Student: The target is an anti-sigma factor antagonist from Planctomycetota: MQKRRVKMAGLKIRMKKLGDGAVLLVVSGYLDAHTFEEMEKVMERLFDANIYKIIVDMSQLSYISSAGAGVFISKVGQATENGGNIVFLRPSEPVMEVFDLLGLTQIFPIVYSEKEALAQFGLAP

The starting nanobody, numbered sequentially along its chain, is: QLQLVESGGGLVQAGGSMRLSCAASRNDNIIGTGWHRQAPGKQRELVAKIGIVNIYYADSVKGRFTISRDNTKNTVYLQMNSLKVEDTAVYYCAAEGLLSPDPYWGQGTQVTVSS

Predicted complex (target, then binder):
Amino acid sequence: MQKRRVKMAGLKIRMKKLGDGAVLLVVSGYLDAHTFEEMEKVMERLFDANIYKIIVDMSQLSYISSAGAGVFISKVGQATENGGNIVFLRPSEPVMEVFDLLGLTQIFPIVYSEKEALAQFGLAP
Amino acid sequence: QLQLVESGGGLVQAGGSMRLSCAASRNDNIIGTGWHRQAPGKQRELVAKIGIVNIYYADSVKGRFTISRDNTKNTVYLQMNSLKVEDTAVYYCAAEGLLSPDPYWGQGTQVTVSS
Repeated sequence: MQKRRVKMAGLKIRMKKLGDGAVLLVVSGYLDAHTFEEMEKVMERLFDANIYKIIVDMSQLSYISSAGAGVFISKVGQATENGGNIVFLRPSEPVMEVFDLLGLTQIFPIVYSEKEALAQFGLAP
Repeated sequence: QLQLVESGGGLVQAGGSMRLSCAASRNDNIIGTGWHRQAPGKQRELVAKIGIVNIYYADSVKGRFTISRDNTKNTVYLQMNSLKVEDTAVYYCAAEGLLSPDPYWGQGTQVTVSS
């Protein structure tokens, strides 16, 4: 038997305040069926605080499943209805393959610099 | 670990003013910071909260108390004017975290308003 499963396969989320009611979430590790509820609760807390302008920095995200991506699909309507959006920053090629498969590239802005991400909300670097 | 340190409490005469401070050891992952108070024999109540977008005041303090934030010092202030004897309480700073269901609490600071 086997290989012990690496216990560091989890999700870590850190928030940076960007001004004008916008935030940057730096997401690390694995966003999957074991961790998606943590992301869901974070999104709900942001919405409860009337924060609807959200940049998700995926540069340290190693993996995303359909359950993980589903969190953002389920939440984007509320963000846009309240004058915001969910913007993806620096998804890796494997993450982009999941996004393409699930059609998220047709729903979400995807950018590769912090300047571009801020511009989605009219913010200067 | 996030630590909150309140200061500025003490004794003041009715009609006077006092400013409370809540210094946080770090500011990332905090989505709101507020002041609660607990008078003897009463439940703790939210007095004021400053979020990323919104500010809240309890009806009992509107027009008399002002909450503000200095992000360069990671500090939230409660300016209390026109103080009344019923404002006497232990005042607690609370920080609402993005990742935790429960707030982080300070140790509390006593405010005593004498007539």

Tutor: All the structures and binding outcomes we discuss are computed predictions, not measurements.

Student: The first trial is N54Y, in the binder's CDR2. What happens?

Tutor: Predicted affinity falls, so the starting design remains the parent. Asn54 only grazes the target's Asn50, and with tyrosine there is no reliable pose to inspect. The ring may be hard to accommodate, but the contacts don't establish a cause.

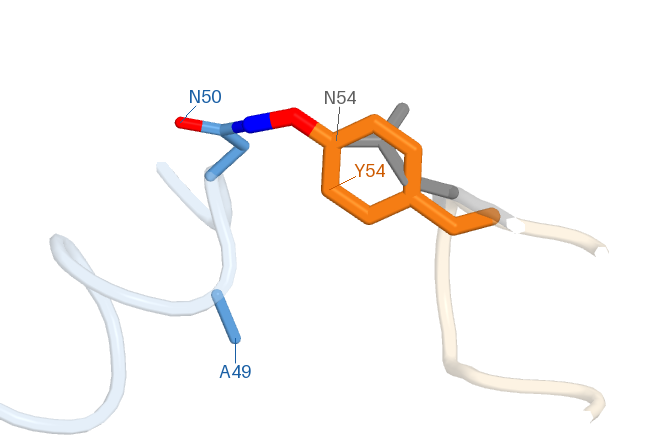
N54Y with target Ala49 and Asn50, showing the old side chain in gray, the new one in orange and target residues in blue. In every panel, a dashed line is a polar contact in that particular model; the text goes by what most predictions agree on, which may be fewer bonds.

Student: What about L98I, in CDR3?

Tutor: It is predicted to be beneficial and becomes the parent. Leucine rests against the target's strand residue Met15 and helix residues Val42 and Leu46, with a backbone hydrogen bond to Arg45. Isoleucine keeps all this and also packs against Arg45, so its earlier branch may suit this largely hydrophobic surface.

Elsewhere, binder Asn29 gains a backbone-to-backbone hydrogen bond with Met15, Ile52 reaches target Gly21, and the Leu99 backbone bonds to Arg45. Binder Asp28 loses its salt bridge to target Arg14, and Ile30 its backbone bond to target Lys17.

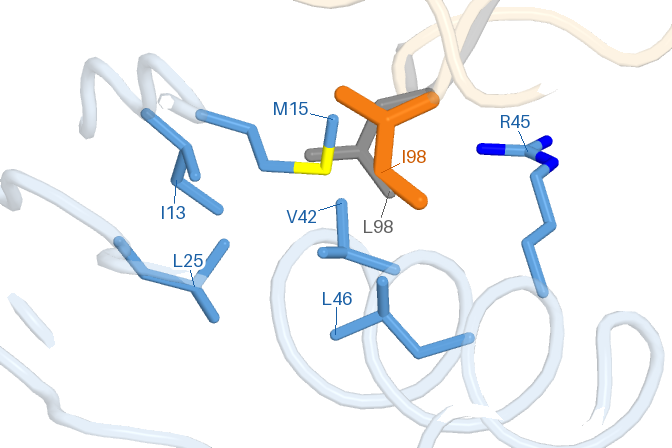
L98I with target Ile13, Met15, Leu25, Val42, Arg45 and Leu46.

Student: And the opposite swap in CDR1, I31L?

Tutor: The modelled interaction gets stronger, and the mutation is carried forward. Ile31 lies against the target's Met15, whereas leucine touches Arg45 as well. Branching farther from the backbone probably helps it span the gap between strand and helix.

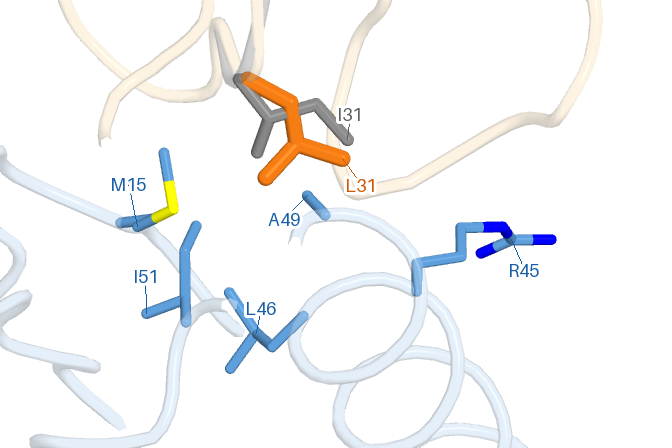
I31L with target Met15, Arg45, Leu46, Ala49 and Ile51.

Student: How does L31Y do at the same position?

Tutor: Predicted binding is far weaker, so Leu31 stays. Leucine sits against target Met15 and Arg45, but the tyrosine variant cannot be placed with confidence. A plausible reading is that a rigid ring with a polar tip is too large for this space.

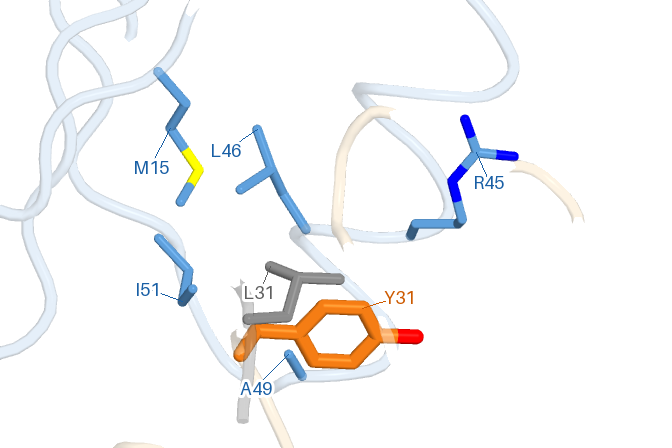
L31Y with target Met15, Arg45, Leu46, Ala49 and Ile51.

Student: What does N29Y, also in CDR1, do?

Tutor: It is predicted to be strongly deleterious and is dropped. Asn29 leans on target Arg14 and hydrogen-bonds to the Met15 backbone through both its own backbone and its side chain. Tyrosine merely brushes Ile13, Arg14 and Met15. The backbones of binder Asp28 and Ile30 pick up bonds to Met15 and Lys17, respectively, while Ile98 loses target Leu46. This suggests that the loop shifts along the strand.

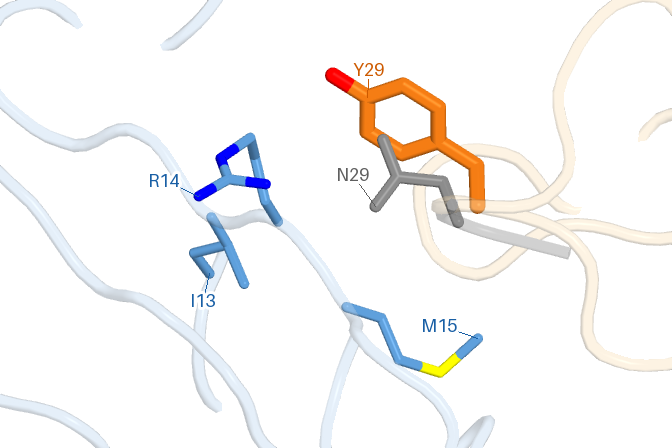
N29Y with target Ile13, Arg14 and Met15.

Student: And I30Y, one residue along?

Tutor: Predicted affinity falls sharply, and the parent is kept. Both isoleucine and tyrosine make only glancing contact with target Met15 and Lys17, so the contacts don't explain the drop.

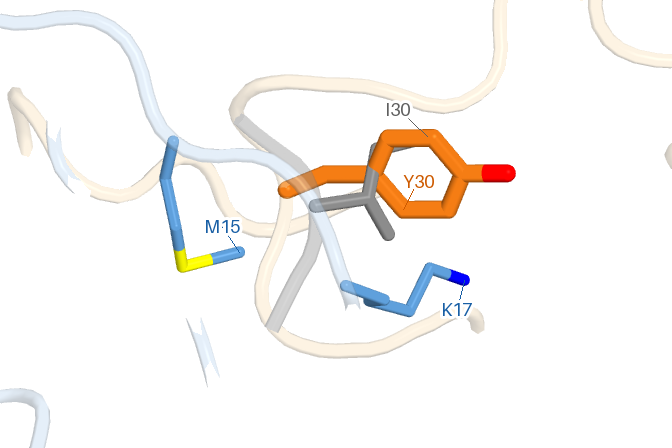
I30Y with target Met15 and Lys17.

Student: What comes of G97D, in CDR3?

Tutor: This variant is predicted to bind more tightly and becomes the parent, with Leu31 and Ile98 retained. Like glycine, aspartate hardly touches the target's Arg45. Binder Ile30 regains its backbone bond to target Lys17, and binder Arg69 no longer sits close to that like-charged lysine. Aspartate might restrain the loop or be attracted to Arg45 from a distance, but it forms no salt bridge.

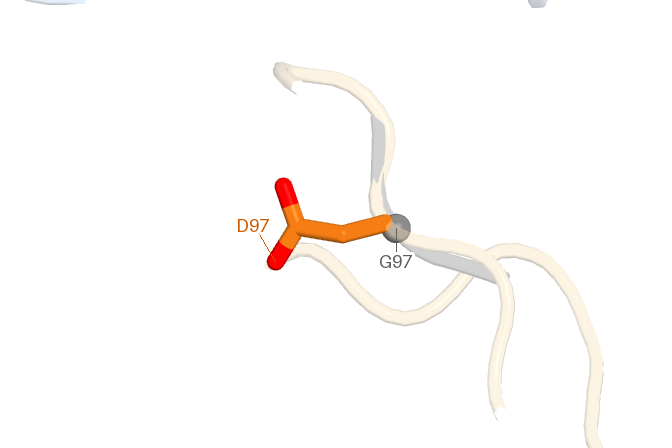
G97D, with no target residue near enough to draw.

Student: How does N29T fare on that parent?

Tutor: The modelled interaction gets weaker, so Asn29 remains. Threonine rests on target Arg14 but gives up the hydrogen bonds to Met15, whose backbone pairs with binder Asp28 instead. Binder Arg26 comes near the similarly charged Arg14, and Ile98 loses its packing against target Arg45 and Leu46. A small polar side chain is apparently no substitute for the geometry of asparagine's amide.

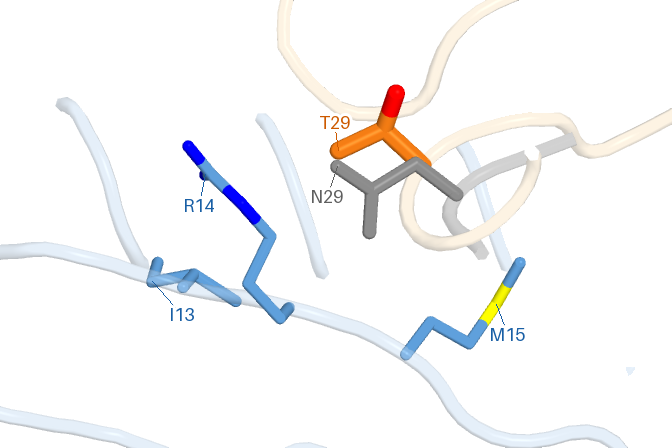
N29T with target Ile13, Arg14 and Met15.

Student: What is the outcome for I30W?

Tutor: It is predicted to bind much more weakly and is not kept. The Ile30 backbone bond to target Lys17 disappears, tryptophan only skims Met15 and Lys17, and binder Asp28 stops packing against target Arg14. Taken with I30Y, this suggests that a bulky ring here disturbs CDR1 without adding useful contact.

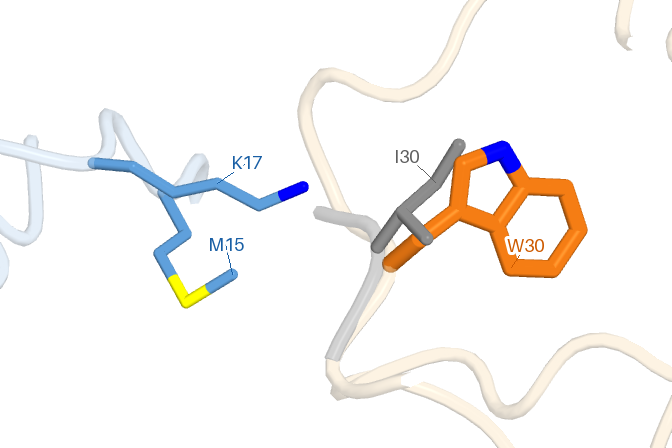
I30W with target Met15 and Lys17.

Student: And D97Q, back in CDR3?

Tutor: Predicted binding is weaker, so Asp97 stays. Neither side chain does more than graze target Arg45. Binder Asn29 gains contact with target Arg14, but Ile98 loses its packing on Arg45, Ile30 loses its bond to target Lys17, and binder Arg69 approaches that lysine again. Since aspartate outperforms both glycine and glutamine, its negative charge may matter, though the evidence is indirect.

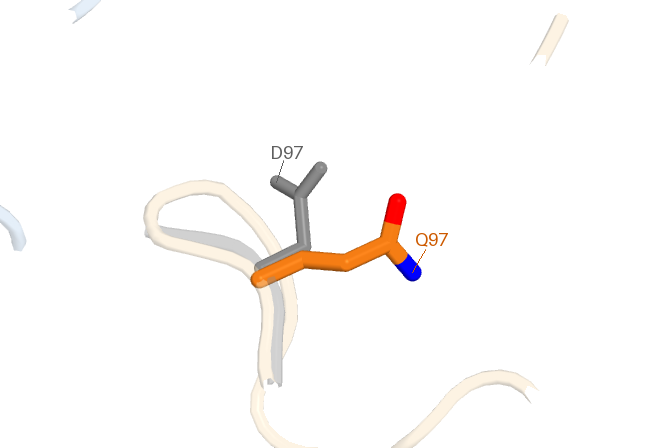
D97Q, with no target residue near enough to draw.

Student: What about S100W, farther along that loop?

Tutor: It is predicted to be neutral, and the parent is unchanged. Serine and tryptophan alike have only marginal contact with target Arg45, although binder Arg69 moves near target Lys17. The position seems to lie at the rim, where extra bulk is tolerated but adds little.

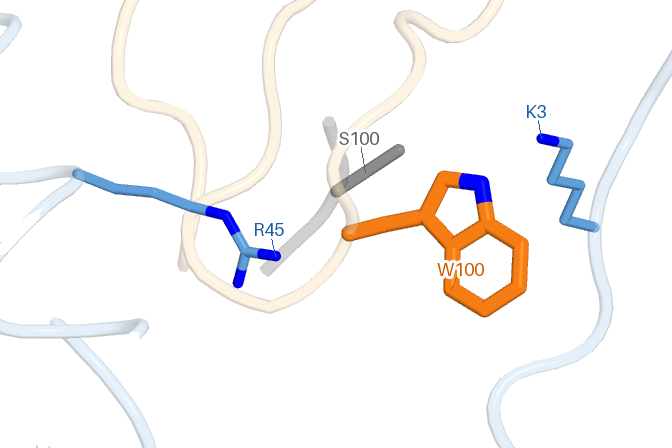
S100W with target Lys3 and Arg45.

Student: How does N29M compare with the parent?

Tutor: Predicted affinity falls steeply, and the mutation is discarded. Methionine lies against target Arg14 and Met15, but the hydrogen bonds to the Met15 backbone are gone. Packing is also lost between binder Asp28 and Arg14, and between Ile98 and target Arg45. Nonpolar contact seems unable to replace bonds to the strand's polar backbone.

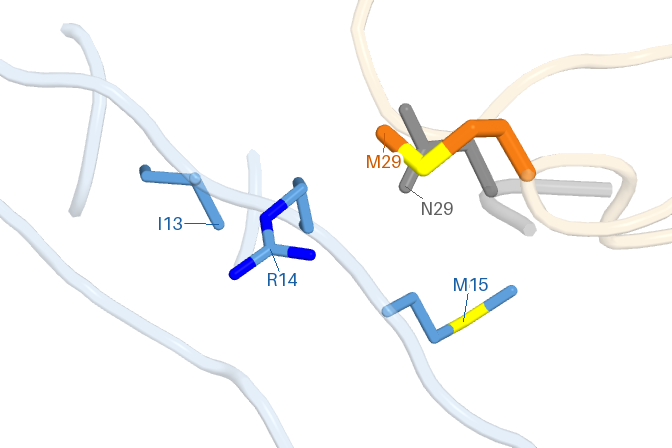
N29M with target Ile13, Arg14 and Met15.

Student: What does S100Y do?

Tutor: Predicted binding is about the same, so Ser100 is retained. Tyrosine, like serine, scarcely meets target Arg45. The neighboring binder residue Leu99 gains a backbone hydrogen bond to that arginine, with no evident benefit.

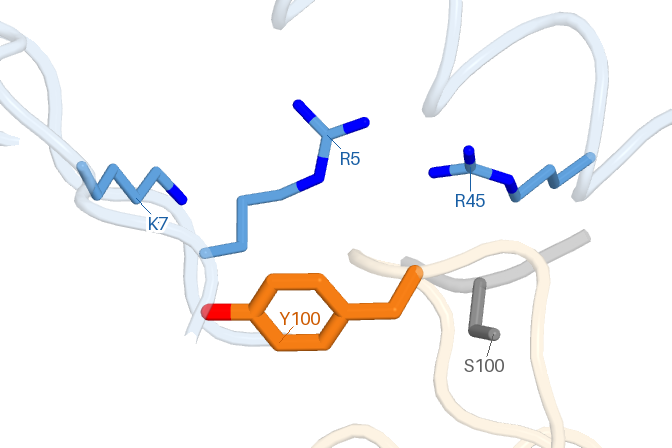
S100Y with target Arg5, Lys7 and Arg45.

Student: And I98W?

Tutor: The modelled interaction gets far weaker, and Ile98 stays. Isoleucine nestles among target Met15, Val42, Arg45 and Leu46 while its backbone bonds to Arg45. Tryptophan yields no trustworthy pose, so crowding by its large ring is a reasonable inference but not a visible clash.

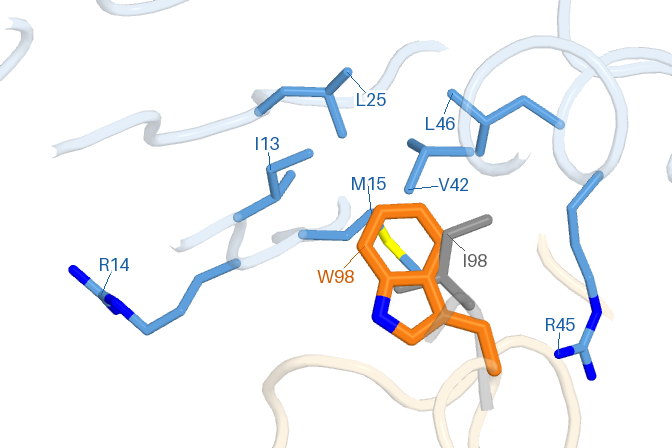
I98W with target Ile13, Arg14, Met15, Leu25, Val42, Arg45 and Leu46.

Student: What happens with L31V, in CDR1?

Tutor: It is predicted to be deleterious, so leucine is kept. In this parent Leu31 packs against only Met15 of the target, and valine does too, leaving the contacts uninformative. Valine and isoleucine both branch next to the backbone and both trail leucine, which hints that leucine's shape fits better.

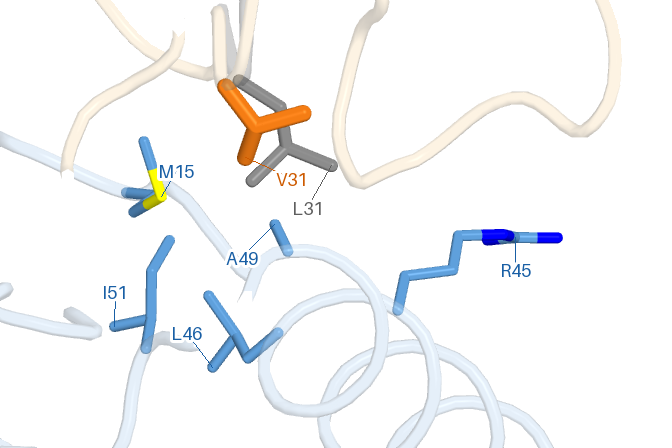
L31V with target Met15, Arg45, Leu46, Ala49 and Ile51.

Student: And valine next door, I30V?

Tutor: Predicted affinity is essentially unchanged, and the parent stands. Valine preserves the backbone hydrogen bond to target Lys17. That bond needs no side-chain atom, so a slightly smaller residue of similar shape can presumably support it equally well.

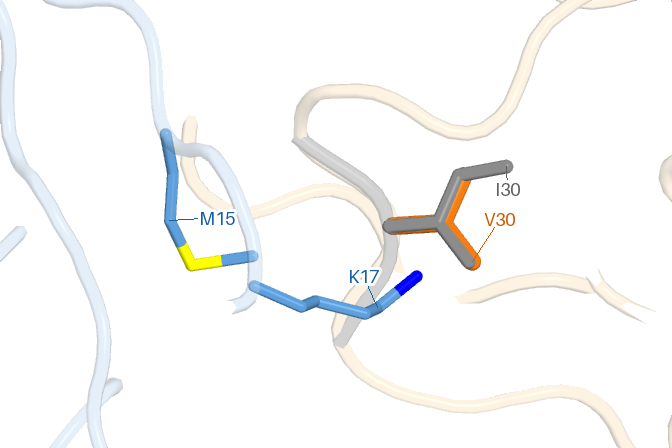
I30V with target Met15 and Lys17.

Student: How does L99F, in CDR3, turn out?

Tutor: The mutation is predicted to be neutral and is not carried forward. Leucine only brushes target Ile13, Val42 and Arg45, while phenylalanine settles onto Ile13 and Val42. Binder Asn29, Ile52 and Arg69 also gain packing against target Arg14, Val23 and Lys17, respectively. However, Ile98 stops packing against Arg45 and Leu46, so the gains and losses may cancel.

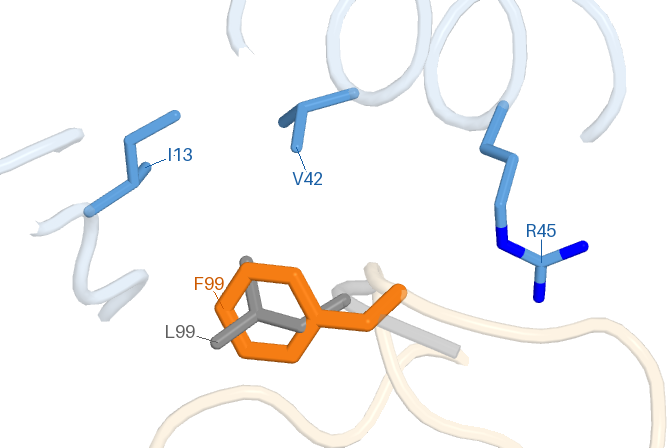
L99F with target Ile13, Val42 and Arg45.

Student: What does N29Y do now that the parent carries Asp97?

Tutor: Predicted binding is again much weaker, and Asn29 is retained. Tyrosine now lies against target Arg14 but still forfeits the hydrogen bonds to Met15. Binder Asp28, Ile52 and Ile98 lose packing against target Arg14, Met15 and Arg45, respectively. The preference for asparagine holds in both backgrounds.

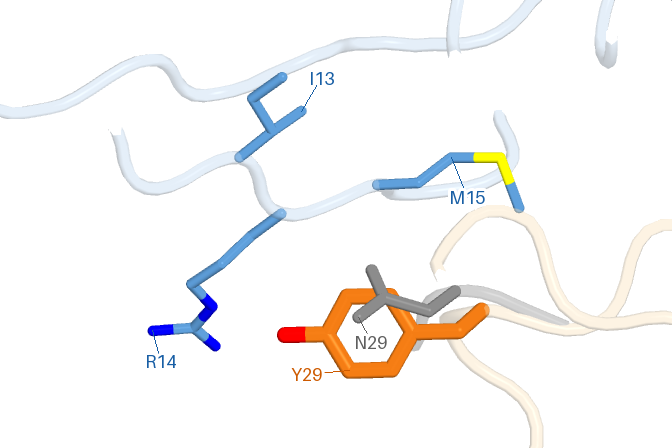
N29Y with target Ile13, Arg14 and Met15.

Student: What about I98Y?

Tutor: That variant is predicted to bind far more weakly, so the parent stays. Isoleucine's seat among target Met15, Val42, Arg45 and Leu46 gives way to a complex too uncertain to interpret. As with tryptophan, the ring is probably too bulky, and burying a hydroxyl there could add a further cost.

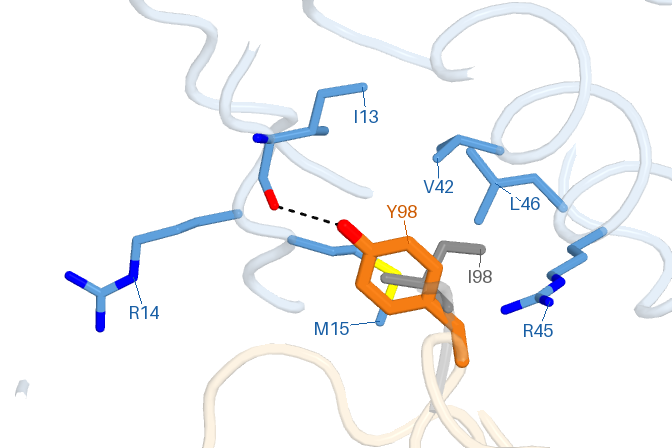
I98Y with target Ile13, Arg14, Met15, Val42, Arg45 and Leu46.

Student: Which design is best overall?

Tutor: The one combining I31L, G97D and L98I. Its predicted binding is far stronger than the starting design's, and its interface is modelled with confidence. Its sequence is: QLQLVESGGGLVQAGGSMRLSCAASRNDNILGTGWHRQAPGKQRELVAKIGIVNIYYADSVKGRFTISRDNTKNTVYLQMNSLKVEDTAVYYCAAEDILSPDPYWGQGTQVTVSS

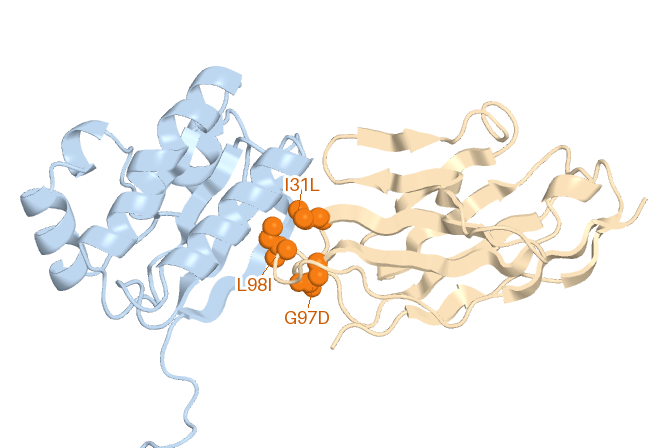
The whole final complex, with the target in pale blue, the binder in pale orange and side chains that differ from the start as orange spheres.

Student: So what does this target want from a binder?

Tutor: The predictions favor hydrogen bonds along the target strand from Arg14 to Lys17, together with aliphatic packing between Met15 and the helix bearing Val42, Arg45 and Leu46. On the binder, that means asparagine at 29 to bond with the Met15 backbone, and isoleucine or valine at 30, whose backbone bonds to Lys17. Leucine is preferred at 31 and isoleucine at 98, so branching matters even between side chains of equal size.

Binder Asn27 bonds to Lys17 through its backbone, Asp28 forms a salt bridge with Arg14, and Ile52 covers target Met15, Lys17, Gly21 and Ile51, although no trial tests alternatives at those positions. Aspartate is favored at 97, possibly for its charge. Phenylalanine at 99 and tryptophan or tyrosine at 100 are tolerated without predicted gain.

The predictions argue against replacing Asn29, shortening Leu31, putting tyrosine at 54 and, especially, placing large aromatic rings at 29, 30, 31 or 98.